Q: The target is a putative XRE-family transcriptional regulator from Tsukamurella.

Target sequence: MSQASPSRPLSERLRFLFDYVYPRGREPFTPTEAVDAIRRAGGSMTTGHLSQLMSGKRANPGLGVLLELAGFFHVPLDYFADDELSEQIRSDIIAGAAVRDSGNRGVAARRYDPYRRYAEWTAGS

Starting binder: QVSLASMFNEVMNLEEVLNLNEKEFRKKMKEALEFFLSKKKSPISKDYLRERYLQILSELRRIMFKRGRIKPSNYEKLKKEILKDFDEVVEKYQ

Computed backbone of the complex, before any changes:
Amino acid sequence: MSQASPSRPLSERLRFLFDYVYPRGREPFTPTEAVDAIRRAGGSMTTGHLSQLMSGKRANPGLGVLLELAGFFHVPLDYFADDELSEQIRSDIIAGAAVRDSGNRGVAARRYDPYRRYAEWTAGS
Amino acid sequence: QVSLASMFNEVMNLEEVLNLNEKEFRKKMKEALEFFLSKKKSPISKDYLRERYLQILSELRRIMFKRGRIKPSNYEKLKKEILKDFDEVVEKYQ
């Protein structure tokens, strides 16, 4: 009970993903872009529903909504489901974004790939 | 392609699934599949559907192991039961 893992609301977890998780060479995804991509992949997300989640008006969506968002951002469901793992994943995303934004030395190809799962980023494979 | 995440939108939220025991979890996995298949309008490859269903199972398994809801030693038996249910449901609806 005394261990200090932050318990962030879902709206804060979502805003973080939009702020940090996007390919090199573009701006952050808009909510509309995310909804369009999720729907193109067969999902049922709507702009209205995502707006309610990001504003905090809805804090307990159906499991499928979280799976769709996790898939779009290529993060494991753990990011939403577990406070300790969420903070670990958040730290790794910040580090990955710094590498994306540095643009120096090494591979000329994009380092961030939105179609890869988060674990694949950290594993190097 | 059909998003397999939609299997769960009307069946449960995250907090519900994380408090299920193994028997209840198996039942909910089956219910989600039944709900999805009862609502779809187009045929879907059984192999593709199975692959996506197992991917979702793998995501939930990790979290439920950490929460102590599913014992790792029971997982292979539970997975076999879930796949048996998958075959039965797909046969019924397709």

A: All structures and outcomes here are model predictions, untested by experiment.

Q: A5L, I56S and I63M: good idea or bad idea for binding?

A: Bad idea; predicted binding drops. The binder's Ala5 and Ile56 originally rest against target Leu67, and Ile63 against Leu77, Asp78 and Ala81. The variant cannot be placed reliably, so crowding or lost hydrophobic contact is only a guess.

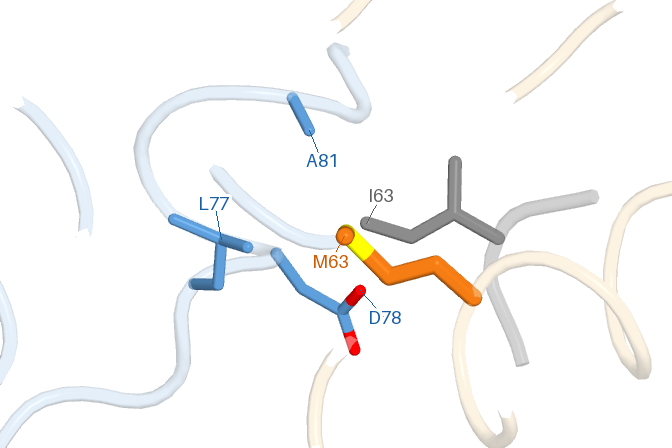
I63M beside target Leu77, Asp78 and Ala81, with the old side chain gray, the new orange and the target's residues blue. These views use one predicted model apiece and draw its polar contacts as dashes; only those that persist from model to model count as bonds in the text.

Q: Is binding preserved, improved or reduced following L14V, E59Y and R62N?

A: Greatly reduced in the prediction, with no dependable pose. Valine may underfill Leu14's hydrophobic site on the target, and asparagine cannot replace Arg62's salt bridge to target Asp78.

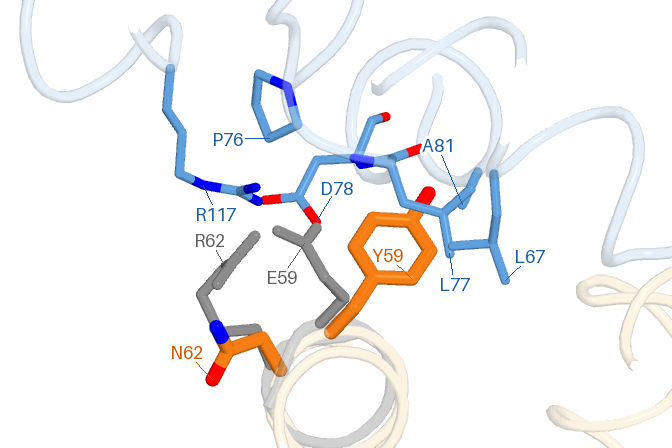
E59Y and R62N overlaid on the earlier pose, near target Leu77 and Asp78.

Q: In what direction, if any, would Q1S, N13T and E59Q move binding?

A: Upward, as modelled, making this the template, the base for further substitutions. Gln59 keeps Glu59's hydrogen bond to target Leu77's backbone and adds packing there. Removing a negative charge near target Asp78 plausibly helps, though no substitution is isolated. Ser1 and Thr13 only graze the target.

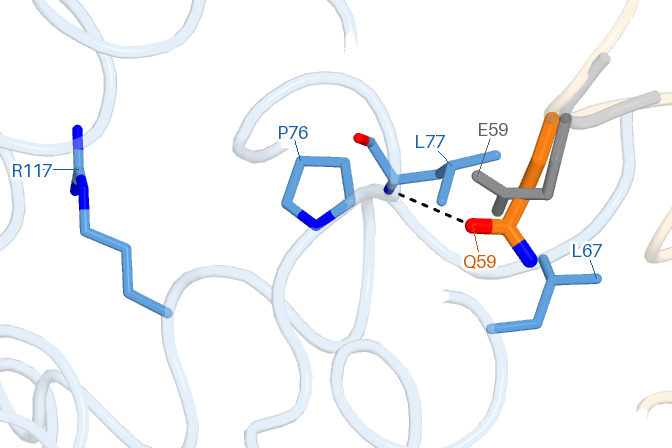
E59Q near target Leu67, Pro76 and Leu77.

Q: Would you keep or drop the variant with L20I, Q55N and L60I?

A: Keep it as the template; predicted binding improves greatly. Unlike Gln55, Asn55 engages the target, hydrogen-bonding to Ala123's backbone. Ile60 still meets target Leu63, and Ile20 has no stable contact. The binder's Thr13 and Leu14 gain hydrogen bonds to target Asn60, while Arg67 loses one to Ala81. The credit cannot be divided.

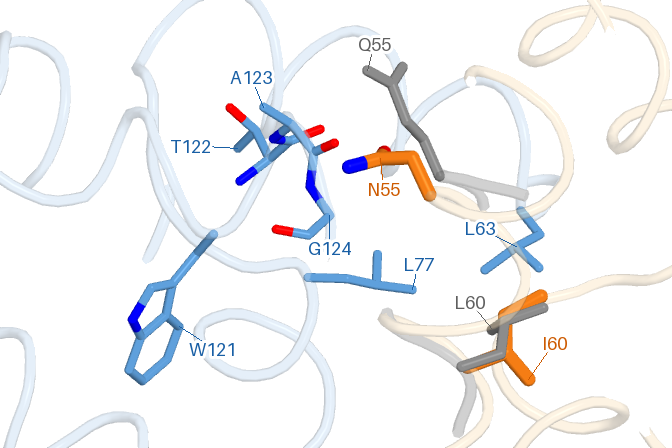
L60I and Q55N with target Leu63, Ala123 and Gly124.

Q: Tell me plainly whether M12F, T13V and N55L help or harm.

A: They harm predicted binding badly, leaving the pose uncertain. Valine and leucine lack the polar groups that Thr13 and Asn55 offer target Asn60 and Ala123. Phenylalanine may also crowd Met12's place against target Leu63.

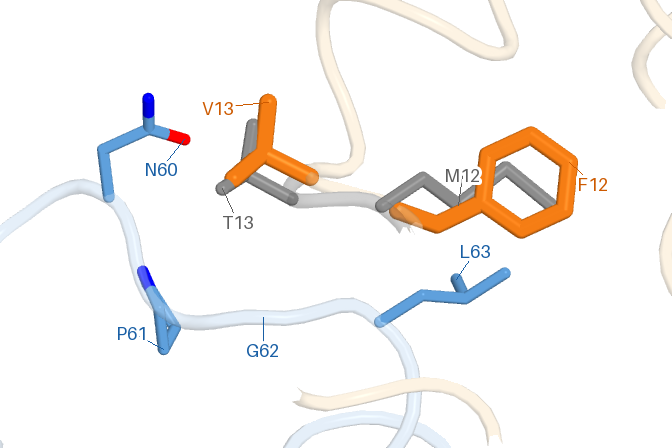
T13V and M12F along target Asn60 to Leu63.

Q: S3N, S6I and N55S: good idea or bad?

A: Bad; computed binding falls sharply. Asn3 still touches target Gly42 but loses Ser3's hydrogen bonds to it, and the shorter Ser55 no longer bonds to target Ala123. Either loss could matter. Ile6, like Ser6, makes only glancing contact.

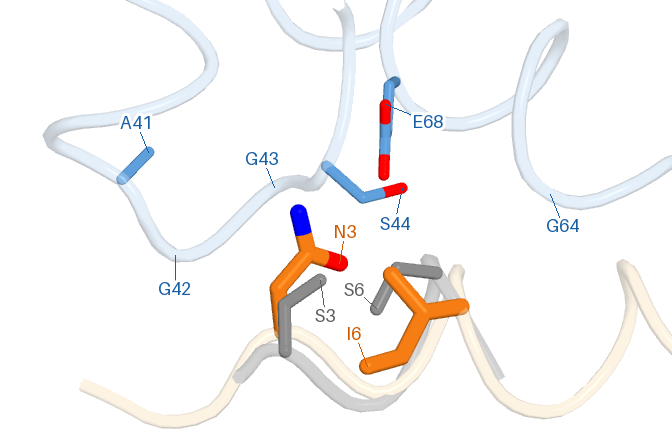
S3N and S6I near target Gly42, Ser44 and Glu68.

Q: Is binding preserved, improved or reduced after M12S, I60N and I63L?

A: Much reduced, the model says, and it finds no convincing arrangement. Met12 and Ile60 both cover target Leu63, so polar replacements probably strip away hydrophobic contact. The milder I63L cannot be judged separately.

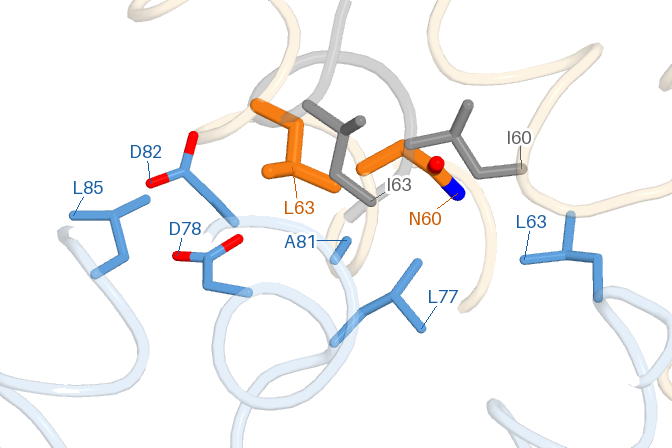
I63L and I60N with target Leu63, Leu77 and Ala81.

Q: Which way would S3G, N55F and I63N move binding?

A: Steeply downward in the prediction, without a trustworthy pose. Glycine may loosen the loop holding target Gly42, phenylalanine cannot make Asn55's hydrogen bond, and asparagine seems a poor substitute for Ile63 against target Leu77 and Ala81.

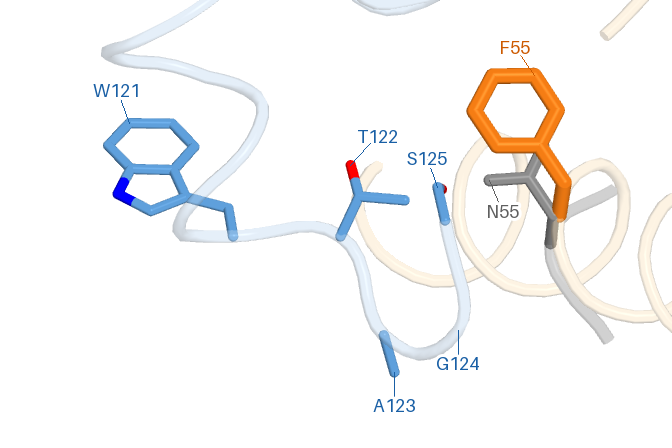
N55F near target Trp121 to Ser125.

Q: Keep or drop V2P, F8Y and L18F?

A: Drop them; predicted binding suffers heavily. Phe8 contacts target Leu63 and Leu67, whereas Tyr8 retains only Leu63, perhaps because its hydroxyl suits this nonpolar patch poorly. Phe18 presses on target Ala81, which Leu18 only brushes. Pro2 skims target Gly42, as Val2 does.

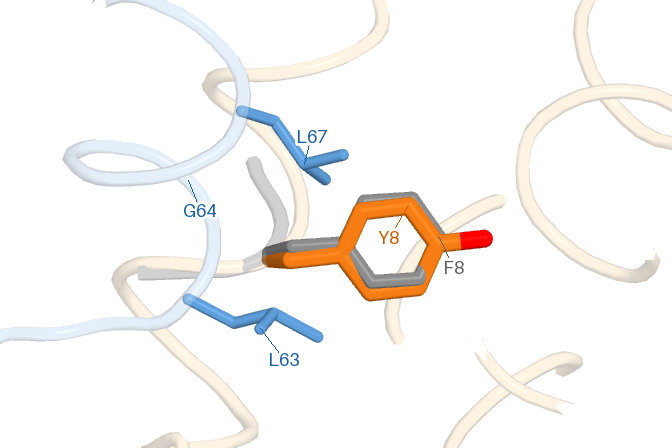
F8Y beside target Leu63, Gly64 and Leu67.

Q: Do V2P and S58N help or harm?

A: They help predicted binding, and this becomes the template. The contacts don't explain it: Pro2 still only skims target Gly42, and neither Ser58 nor Asn58 engages steadily. The result does suggest that F8Y, L18F or both caused the previous loss.

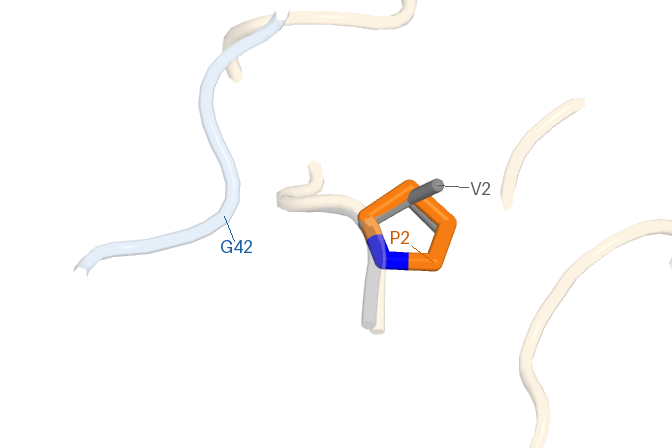
V2P next to target Gly42.

Q: R52Q, Q59E and R62Y: good idea or bad?

A: Bad; modelled binding plunges. Tyr62 gives up Arg62's salt bridge to target Asp78. Glu59 keeps the bond to target Leu77 but restores a negative charge, so both may worsen the charge match. Position 52 has no lasting contact either way.

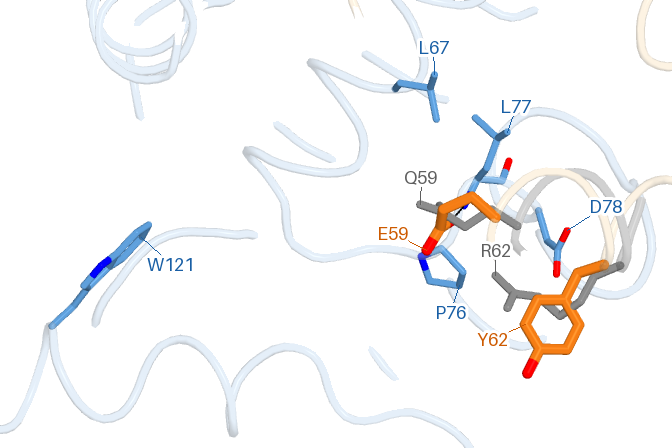
Q59E and R62Y near target Leu77 and Asp78.

Q: Do L18K, S38K and R67H preserve, improve or reduce binding?

A: They reduce it, by prediction. Lys18 largely loses the packing Leu18 now has on target Ala81, which His67 only grazes, and position 38 stays out of contact. The binder's Thr13 and Leu14 also lose hydrogen bonds to target Asn60, which may contribute.

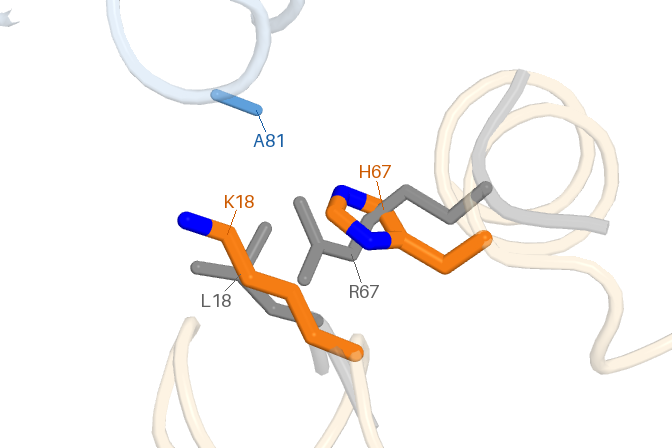
L18K and R67H around target Ala81.

Q: In what direction would F65L and R67H move binding?

A: Downward, as computed. Neither original residue steadily touches the target, and His67 just brushes its Ala81. The binder's Leu18 slips off Ala81, so an indirect shift is possible.

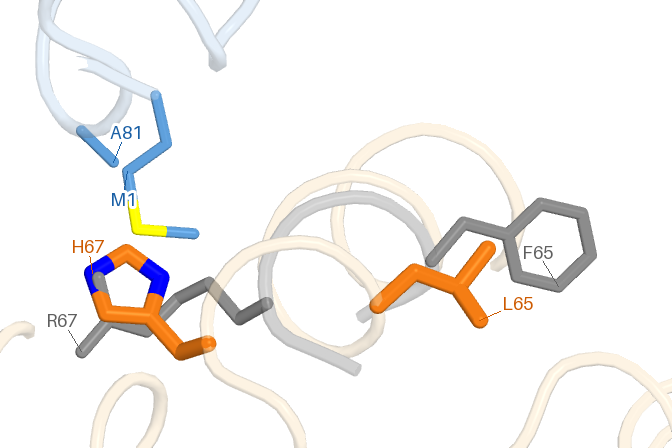
R67H and F65L with target Met1 and Ala81.

Q: Would you keep or drop F35L, R67H and L78I?

A: Drop them; expected binding declines, although His67 gains a hydrogen bond to target Ala81's backbone. Binder positions 35 and 78 remain off the interface, but Val17 loses target Leu63, perhaps through altered packing within the binder.

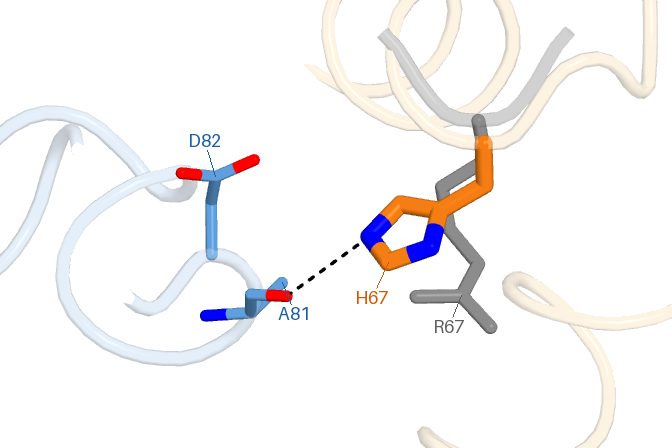
R67H beside target Ala81 and Asp82.

Q: Plainly, do P2A, E15R and K66E help or harm?

A: They do major harm to predicted binding. Glu66 forfeits Lys66's salt bridges to target Asp82 and Glu84, contacting Leu85 instead. Arg15 loses Glu15's hydrogen bonds to target Asn60, and those from Thr13 and Leu14 go too. Either charge reversal could be responsible; position 2 remains peripheral.

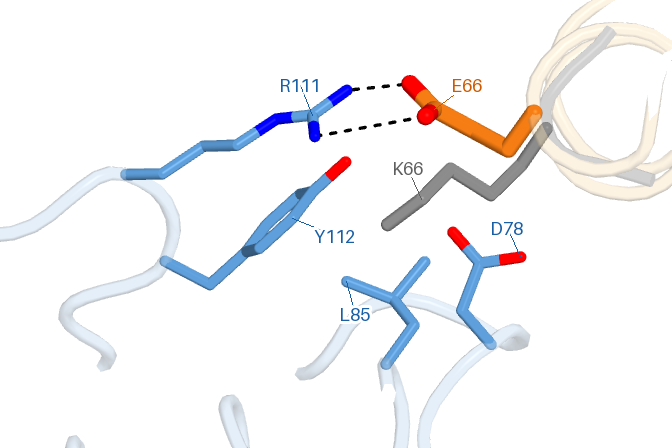
K66E near target Asp78 and Leu85, with the old binder overlaid on the new pose.

Q: R52K, R61M and R67H: good idea or bad?

A: Neither, really. Predicted binding holds about steady, and the template stays. Binder positions 52 and 61 make no stable contact, while His67 grazes target Ala81 and Asp82. This suggests that R67H's earlier partners contributed to those declines.

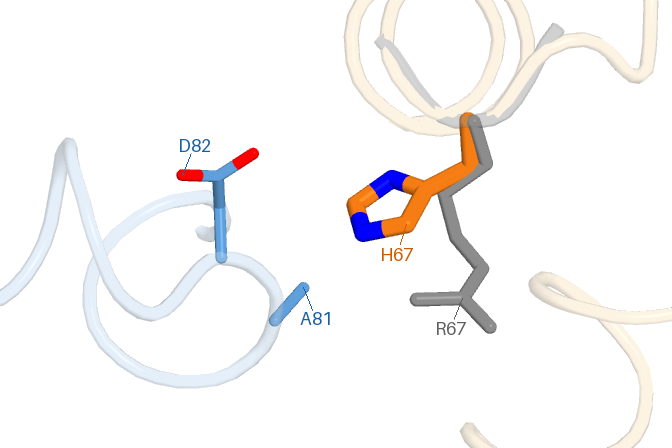
R67H near target Ala81 and Asp82.

Q: Which design comes out best?

A: The template carrying Q1S, V2P, N13T, L20I, Q55N, S58N, E59Q and L60I. It is predicted to bind far better than the start, with a confidently modelled interface.

Its sequence: SPSLASMFNEVMTLEEVLNINEKEFRKKMKEALEFFLSKKKSPISKDYLRERYLNILNQIRRIMFKRGRIKPSNYEKLKKEILKDFDEVVEKYQ

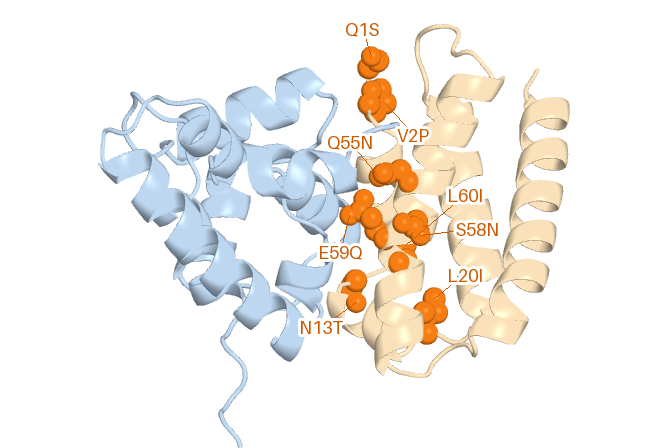
The final complex, with the target pale blue, the binder pale orange and side chains that differ from the start as orange spheres.

Q: What does this target want from a binder?

A: The predictions favor hydrophobic cover for target Leu63, Leu66, Leu67, Leu77 and Ala81, supplied by the binder's Ala5, Phe8, Met12, Leu14, Val17, Leu18, Ile56, Ile60 and Ile63.

Around that, they favor hydrogen bonds: binder Ser3 to target Gly42, Asn9 to Ser44 and the backbone of Gly64 and Val65, and Thr13, Glu15 and Leu14's backbone to Asn60. Binder Asn55 arrives with the largest gain, but its bond to target Ala123 is not a steady feature of the final model.

Near the target's acidic Asp78, Asp82 and Glu84, they favor neutral Gln59 and positive Arg62 and Lys66. They disfavor acids there, polar groups in the hydrophobic patch, and losing the bonds to Asn60. Since the substitutions come in groups, each preference remains an inference.